Scientist: This site on an acyl carrier protein from Roseobacteraceae mixes greasy helical surface with acidic side chains. How does a nanobody cover the first while accommodating the second?

The target sequence is MMEKRVKEWMISYIASVLDCEAETIEADATFDILGLDSVEAVIMAGLMEEEFRVAIDPLELYENPSIAAFAAHFVKQHAQTGSEAGTPA

The starting nanobody is QVQLQESGGGLVQPGGSLRLSCAASGSILPISLMGWYRQAPGKQRELVAAIFSNGWPVYADSVKGRFTISRDNAKNTVYLQMNSLKPEDTAVYYCTAVLSGIPIKYWGQGTQVTVSS

The predicted pose of the binder on its target:
């Protein structure tokens, strides 16, 4: 499931940034509460653009400021209708 | 796996300059991001600057205008030119890298920068 994959990616990355164990990362906590500043969040979005081959507006992180919220948003926003198989529009 | 080797740290007077270097070795994957963090005594580790493989740099507000990050993709090396150094810049500076396809930030051992009169 794409949402689970996005969450796992973000947990792994954030755990490595914060030098903590992945299981201590609370997916419902805001990035600010986790200790991830806004500049680091923008960097993470840039890496996610490369990994998932999508364009991410920094505003998406601002409006969905937790792992769980962003992963749910990511699937909804970047899920493709049938007309986008292999070609984003 | 990647090994990160920092160099260029040291003691400098306020207003002075230092240039940090970090070479990455041991990776067969492209390096998506290279960067620098710092940690002062009693403080949390903080981002200083990072640069994507396409040359797009990102800076912390506290260093903007004084520090410049650059990279040489052929040598897998990142540089941090630090100008107008202040005592507040005193910290251990850590090199970091993120490899393409791997959601893990790798860390170097750190190099000490001390700004003191």
């Amino acid at each position: 499931m794409m949402e689970k994959r996005v969450k796992e990616w973000m947990i792994s990355y954030i755990a490595s940034v914060l030098d903590c164990e992945a299981e201590t990362i609370e997916a419902d906590a805001t990035f600010d509460i986790l200790g991830l500043d806004s500049v680091e969040a923008v960097i993470m979005a840039g890496l996610m653009e490369e990994e998932f081959r999508v364009a991410i507006d920094p505003l998406e992180l601002y409006e969905n400021p937790s792992i769980a919220a962003f992963a749910a948003h990511f699937v909804k926003q970047h899920a493709q209708t049938g007309s986008e198989a292999g070609t984003p529009a | 796996q990647v090994q990160l080797q920092e160099s260029g740290g040291g003691l400098v007077q306020p207003g002075g300059s230092l240039r940090l270097s970090c070479a990455a070795s041991g990776s067969i994957l492209p390096i998506s991001l290279m960067g620098w963090y710092r940690q002062a005594p009693g403080k949390q580790r903080e981002l200083v600057a990072a640069i994507f493989s396409n040359g797009w740099p990102v800076y912390a507000d506290s260093v903007k205008g004084r520090f410049t990050i650059s990279r040489d993709n052929a040598k897998n090396t990142v540089y941090l030119q630090m100008n107008s150094l202040k005592p507040e810049d005193t910290a251990v500076y850590y090199c970091t890298a993120v490899l393409s396809g791997i959601p893990i930030k790798y860390w170097g051992q750190g190099t000490q920068v001390t700004v003191s009169s």

Colleague: All structures and outcomes here are computed, not measured. Numbering runs sequentially along each chain, without an antibody scheme. Initially, the binder's CDR3 lies along target Trp9, Ser12, Tyr13, Ser16 and Val17, while its Leu33 and Phe52 cover target Ile43 and Leu47.

Scientist: What do Val98Leu, Ile104Thr and Lys105Arg do in CDR3?

Colleague: Predicted binding is much weaker. Leu98 adds contact with target Tyr13, and Arg105 keeps lysine's salt bridge to target Glu40 but loses its packing. Binder Pro103 and Trp107 lose hydrogen bonds, suggesting a displaced loop.

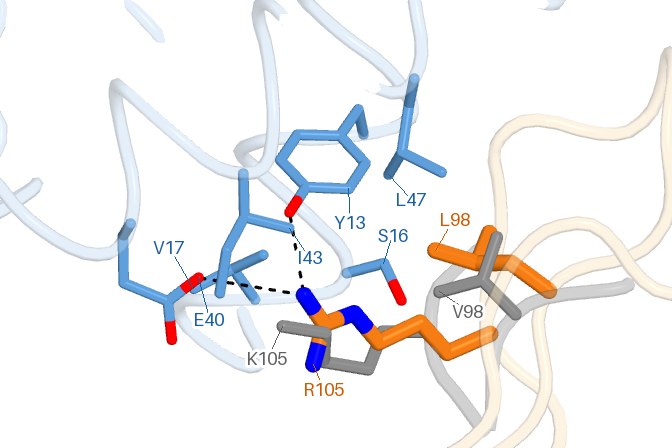
Lys105Arg and Val98Leu near target Tyr13, Glu40 and Leu47, with old side chains gray, new ones orange and target residues blue. Dashes in these pictures mark polar contacts in a single prediction; the description keeps to bonds found in a majority of the models.

Scientist: And Trp56Phe in CDR2 with Leu99Pro in CDR3?

Colleague: This candidate ranks higher and becomes the incumbent. Neither position touches the target steadily, before or after, so contacts don't explain it. Proline might stiffen the loop, but the changes aren't separated.

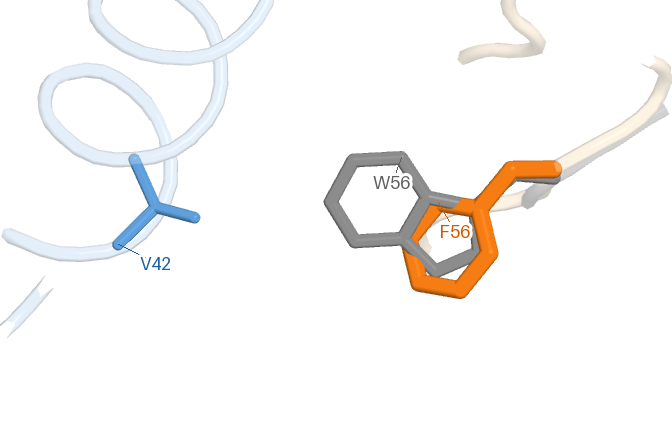
Trp56Phe with target Val42.

Scientist: What about adding Phe52Arg in CDR2, Pro103Gly and Lys105Leu?

Colleague: Predicted binding is stronger, so all three carry forward. Arg52 trades some hydrophobic packing for a salt bridge to target Glu50 and a hydrogen bond to target Gly46's backbone. Leu105 gives up lysine's bonds to target Tyr13 and Glu40 but still covers Val17, and framework Arg45 now pairs with target Asp19. Gly103 loses proline's packing and hydrogen bonds, so the net gain could conceal a cost.

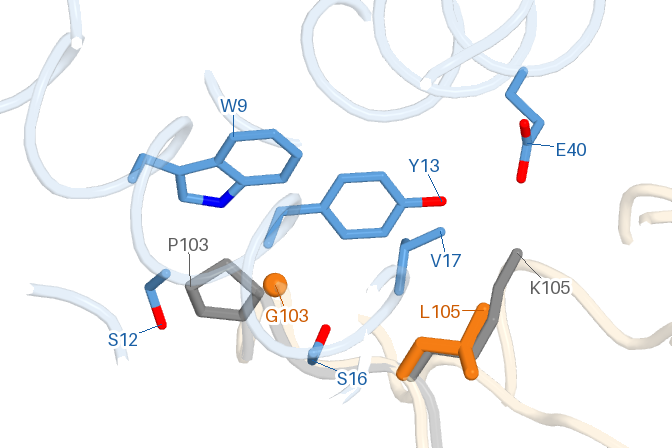
Lys105Leu and Pro103Gly beside target Trp9, Ser12, Tyr13, Val17 and Glu40.

Scientist: How does Ser32Asp in CDR1 fare with Arg52Gln?

Colleague: It is predicted to bind worse. Both positions lose their bonds to target Glu50. Removing a positive charge and adding a negative one probably suits this acidic patch poorly.

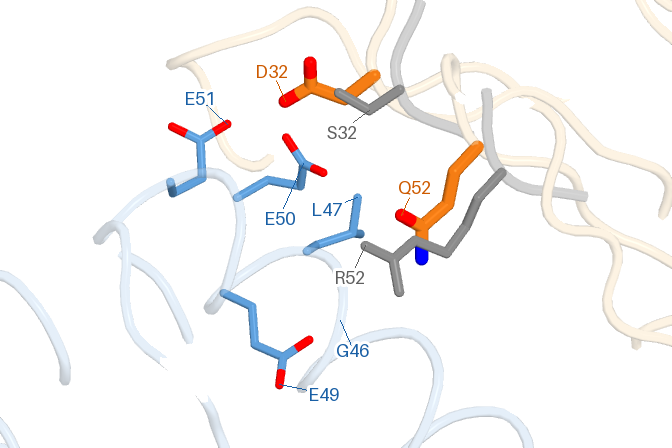
Arg52Gln and Ser32Asp near target Gly46, Glu49 and Glu50.

Scientist: Suppose the changes are Ser32Ile and Gly103Trp.

Colleague: That ranks far lower. Isoleucine packs against target Glu50 but cannot replace serine's hydrogen bond. Tryptophan reaches target Trp9, Tyr13, Leu47, Met48, Glu51 and Phe52, where glycine made little contact. Broader contact doesn't guarantee a better fit.

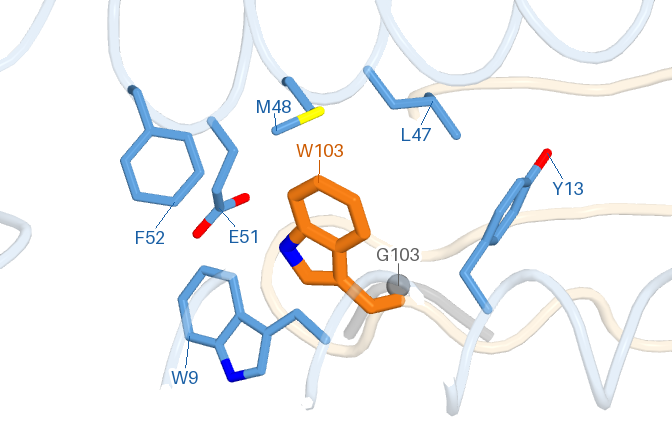
Gly103Trp among target Trp9, Tyr13, Leu47, Met48 and Phe52.

Scientist: What happens with Val98Trp and Gly101Asn in CDR3?

Colleague: The pair is predicted to impair binding greatly. Trp98 extends beyond target Leu47 to Trp9 and Tyr13, while Asn101, like glycine, only grazes target Glu51. Binder Leu105 loses its backbone hydrogen bond to target Ser16, perhaps because the ring shifts the loop.

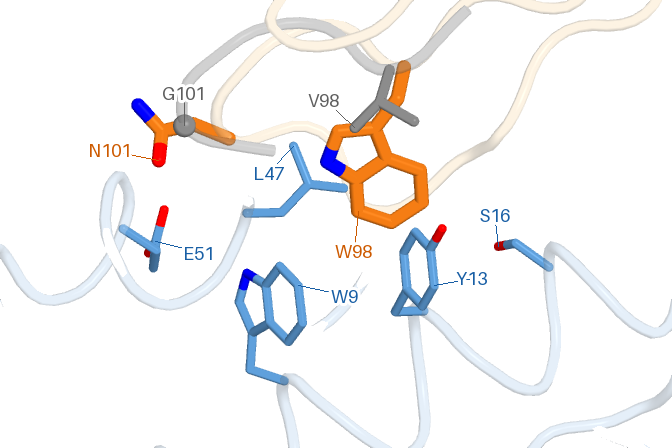
Val98Trp and Gly101Asn near target Trp9, Tyr13, Leu47 and Glu51.

Scientist: And Tyr59Gly alone, in CDR2?

Colleague: Predicted binding is about the same, and the incumbent stays. The tyrosine only brushes target Val39, so there is apparently little to lose.

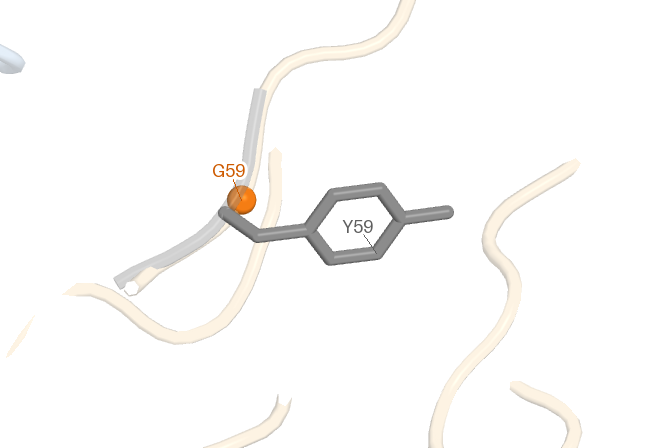
Tyr59Gly, with no target residue close enough to draw.

Scientist: What comes of Arg52Met with Gly101Glu?

Colleague: The ranking hardly moves, and neither is kept. Methionine exchanges arginine's polar bonds for packing on target Leu47, which may compensate. Position 101 remains at the fringe of target Glu51.

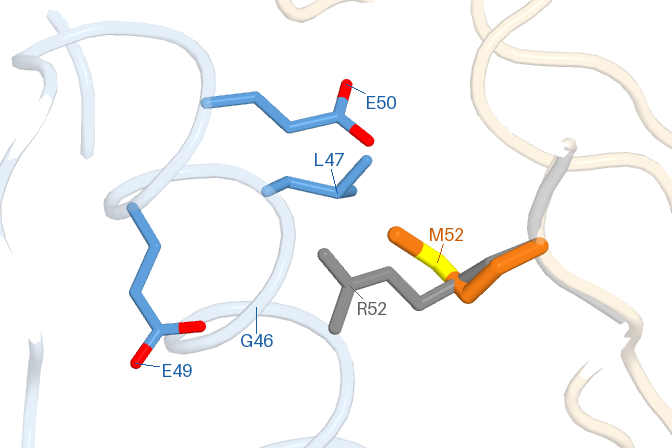
Arg52Met beside target Gly46, Leu47 and Glu50.

Scientist: Consider Leu33Tyr in CDR1 with Ile104Thr.

Colleague: This candidate is predicted to bind much more weakly. Tyrosine covers target Ile43 and Leu47 as leucine does, and position 104 stays peripheral. Binder Arg52 loses its hydrogen bond to target Gly46, possibly through crowding by the ring.

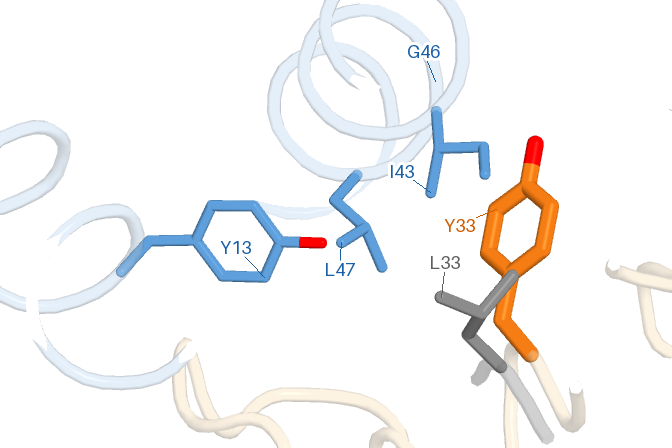
Leu33Tyr against target Ile43, Gly46 and Leu47.

Scientist: How about Val58Leu in CDR2 with Ile104Asp?

Colleague: Predicted binding is far weaker. Leu58 keeps valine's contact with target Ile43 but loses Val39. Asp104 gains a hydrogen bond to target Ser12, though bringing a carboxylate to an acidic protein may cost more than that returns.

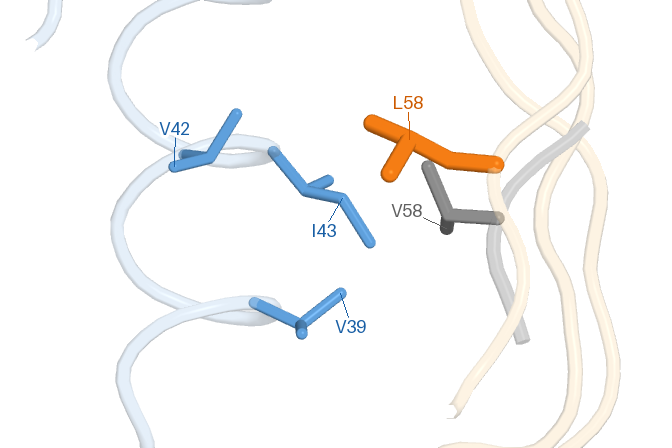
Val58Leu near target Val39, Val42 and Ile43.

Scientist: What of Val98Glu, Gly101Glu and Leu105Val together?

Colleague: They rank far lower, and the complex can't be modelled reliably enough to read contacts. Putting a charge where valine meets target Leu47 is a plausible cause, but only a guess.

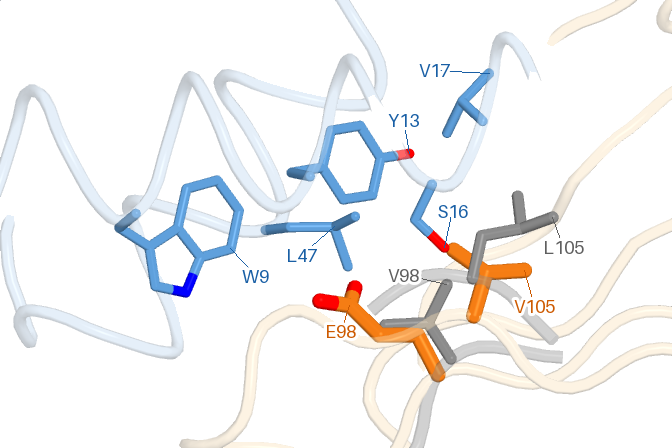
Leu105Val and Val98Glu with target Tyr13, Val17 and Leu47.

Scientist: And Gly103Pro alone, restoring the starting residue?

Colleague: It is predicted to bind more tightly and becomes the incumbent. Proline regains packing on target Trp9 and Ser12, along with backbone hydrogen bonds to Ser12 and Tyr13. Its ring probably holds the loop in a suitable shape, and the earlier triple change seems to have gained despite its glycine.

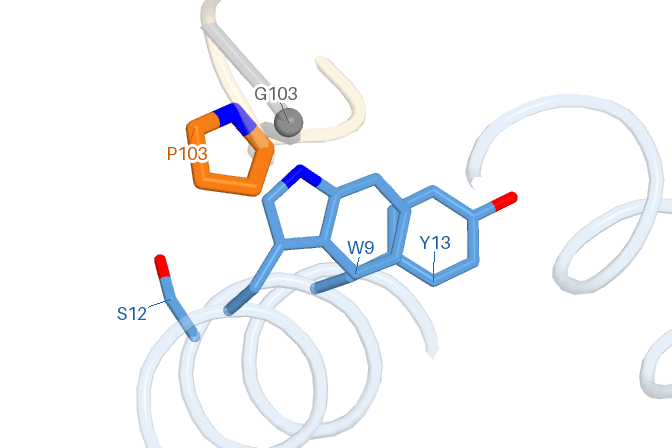
Gly103Pro beside target Trp9, Ser12 and Tyr13.

Scientist: What does Pro103Phe do from there?

Colleague: The candidate is predicted to bind far worse. Phenylalanine reaches target Trp9, Tyr13, Leu47 and Met48, but proline's backbone hydrogen bonds disappear. Hydrophobic bulk apparently cannot replace that geometry.

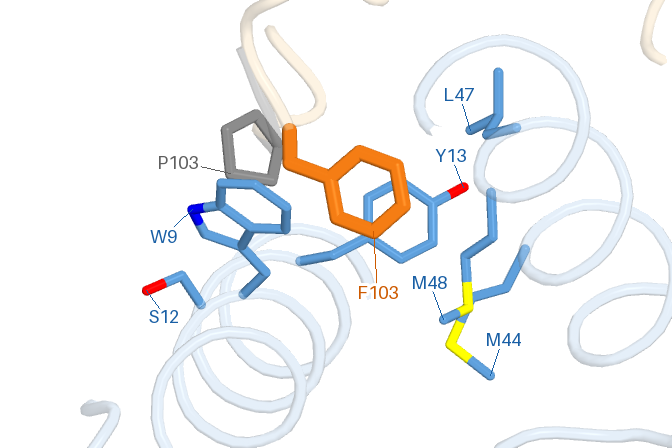
Pro103Phe among target Trp9, Tyr13, Leu47 and Met48.

Scientist: And Pro103Arg?

Colleague: It ranks far lower too. Arginine still packs against target Trp9 and Ser12, but loses those backbone bonds and forms no salt bridge. Glycine also lacks the bonds, yet presumably spares the site a large side chain.

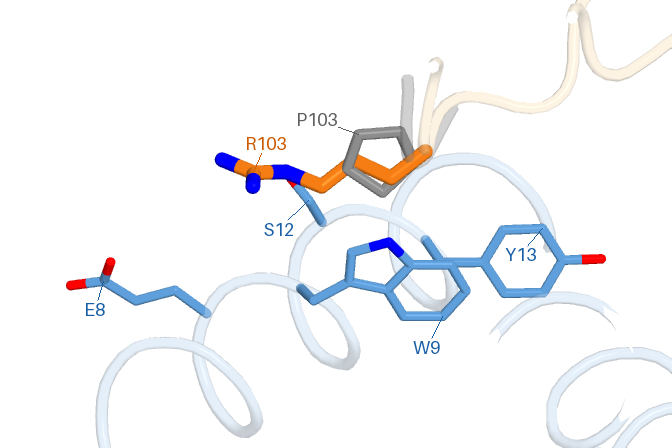
Pro103Arg near target Glu8, Trp9 and Ser12.

Scientist: Where do Ser32Gly and Leu105Tyr land?

Colleague: Well below the incumbent, with much weaker predicted binding. Glycine forfeits the hydrogen bond to target Glu50. Tyr105 gains one to target Tyr13, but binder Arg45, Val98 and Pro103 respectively lose the salt bridge to target Asp19, packing on Leu47 and the bond to Ser12.

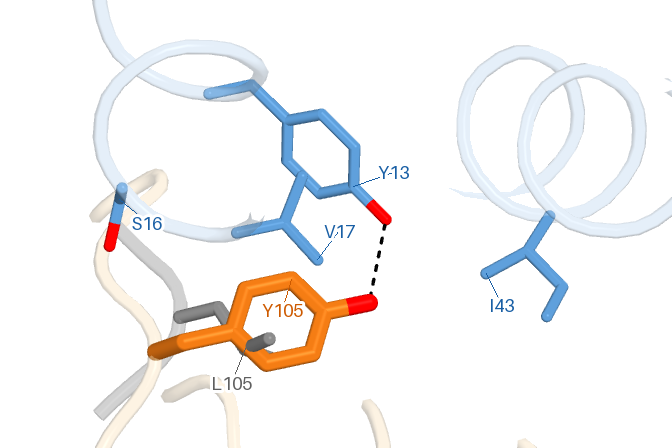
Leu105Tyr beside target Tyr13, Ser16 and Val17.

Scientist: What about Val58Ile, Gly101Ala and Leu105Phe?

Colleague: Together they are predicted to impair binding severely. Positions 58 and 101 keep their contacts, while Phe105 adds packing on target Tyr13. The bonds to target Asp19 and Ser12 vanish again, hinting that a ring at 105 displaces its neighbours, though neither aromatic change appears alone.

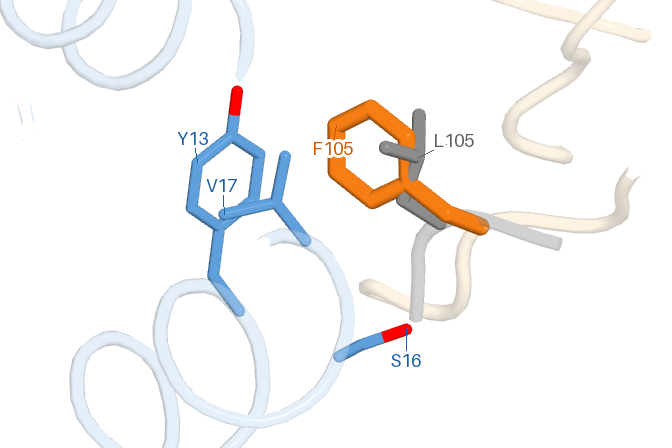
Leu105Phe against target Tyr13, Ser16 and Val17.

Scientist: And Ser32His with Val98Tyr?

Colleague: That candidate is predicted to bind much worse. Histidine preserves the hydrogen bond to target Glu50. Tyr98 spreads from target Leu47 onto Trp9 and Tyr13, as tryptophan does, and binder Leu105 loses packing on target Ser16. Excess bulk is a plausible explanation.

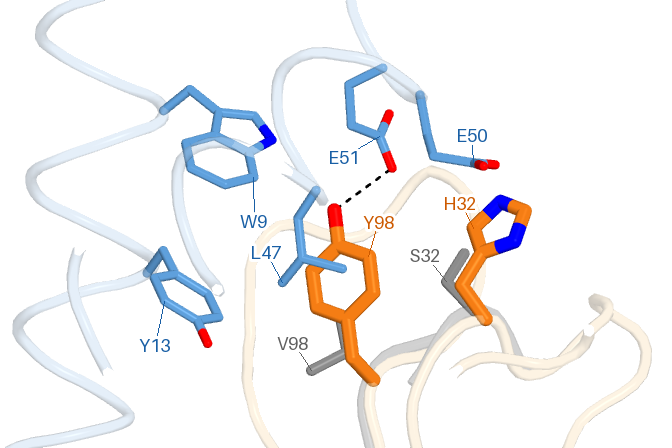
Val98Tyr and Ser32His near target Trp9, Tyr13, Leu47 and Glu50.

Scientist: Which design is best overall?

Colleague: The one carrying Phe52Arg, Trp56Phe, Leu99Pro and Lys105Leu, with Pro103 restored. It ranks far higher than the start, and its interface is predicted with confidence. In this model, Arg52 pairs with target Glu49 rather than Glu50.

Its sequence is QVQLQESGGGLVQPGGSLRLSCAASGSILPISLMGWYRQAPGKQRELVAAIRSNGFPVYADSVKGRFTISRDNAKNTVYLQMNSLKPEDTAVYYCTAVPSGIPILYWGQGTQVTVSS

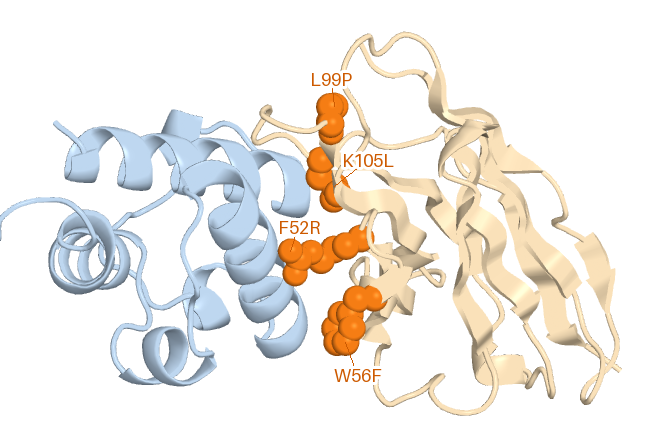
The final complex, with the target pale blue, the binder pale orange and side chains differing from the start as orange spheres.

Scientist: So what does this target want from a binder?

Colleague: The predictions favor compact hydrophobic side chains bordered by polar partners. The clearest preference is binder Pro103, against target Trp9, Ser12 and Tyr13. Binder Leu105 and Trp107 cover target Val17 and hydrogen-bond to Ser16, while binder Leu33, Leu47, Val58 and Val98 cover the patch around target Ile43 and Leu47.

At the acidic rim, binder Ser32, Tyr37, Arg45 and Arg52 meet target Glu50, Glu40, Asp19 and Glu49, although methionine seems tolerable at 52. Avoid large side chains at 103. Less certainly, since those changes come in combinations, avoid aromatic rings at 33, 98 and 105 and acids at 32, 98 and 104. Preserving CDR3's backbone hydrogen bonds appears to matter more than adding contact area.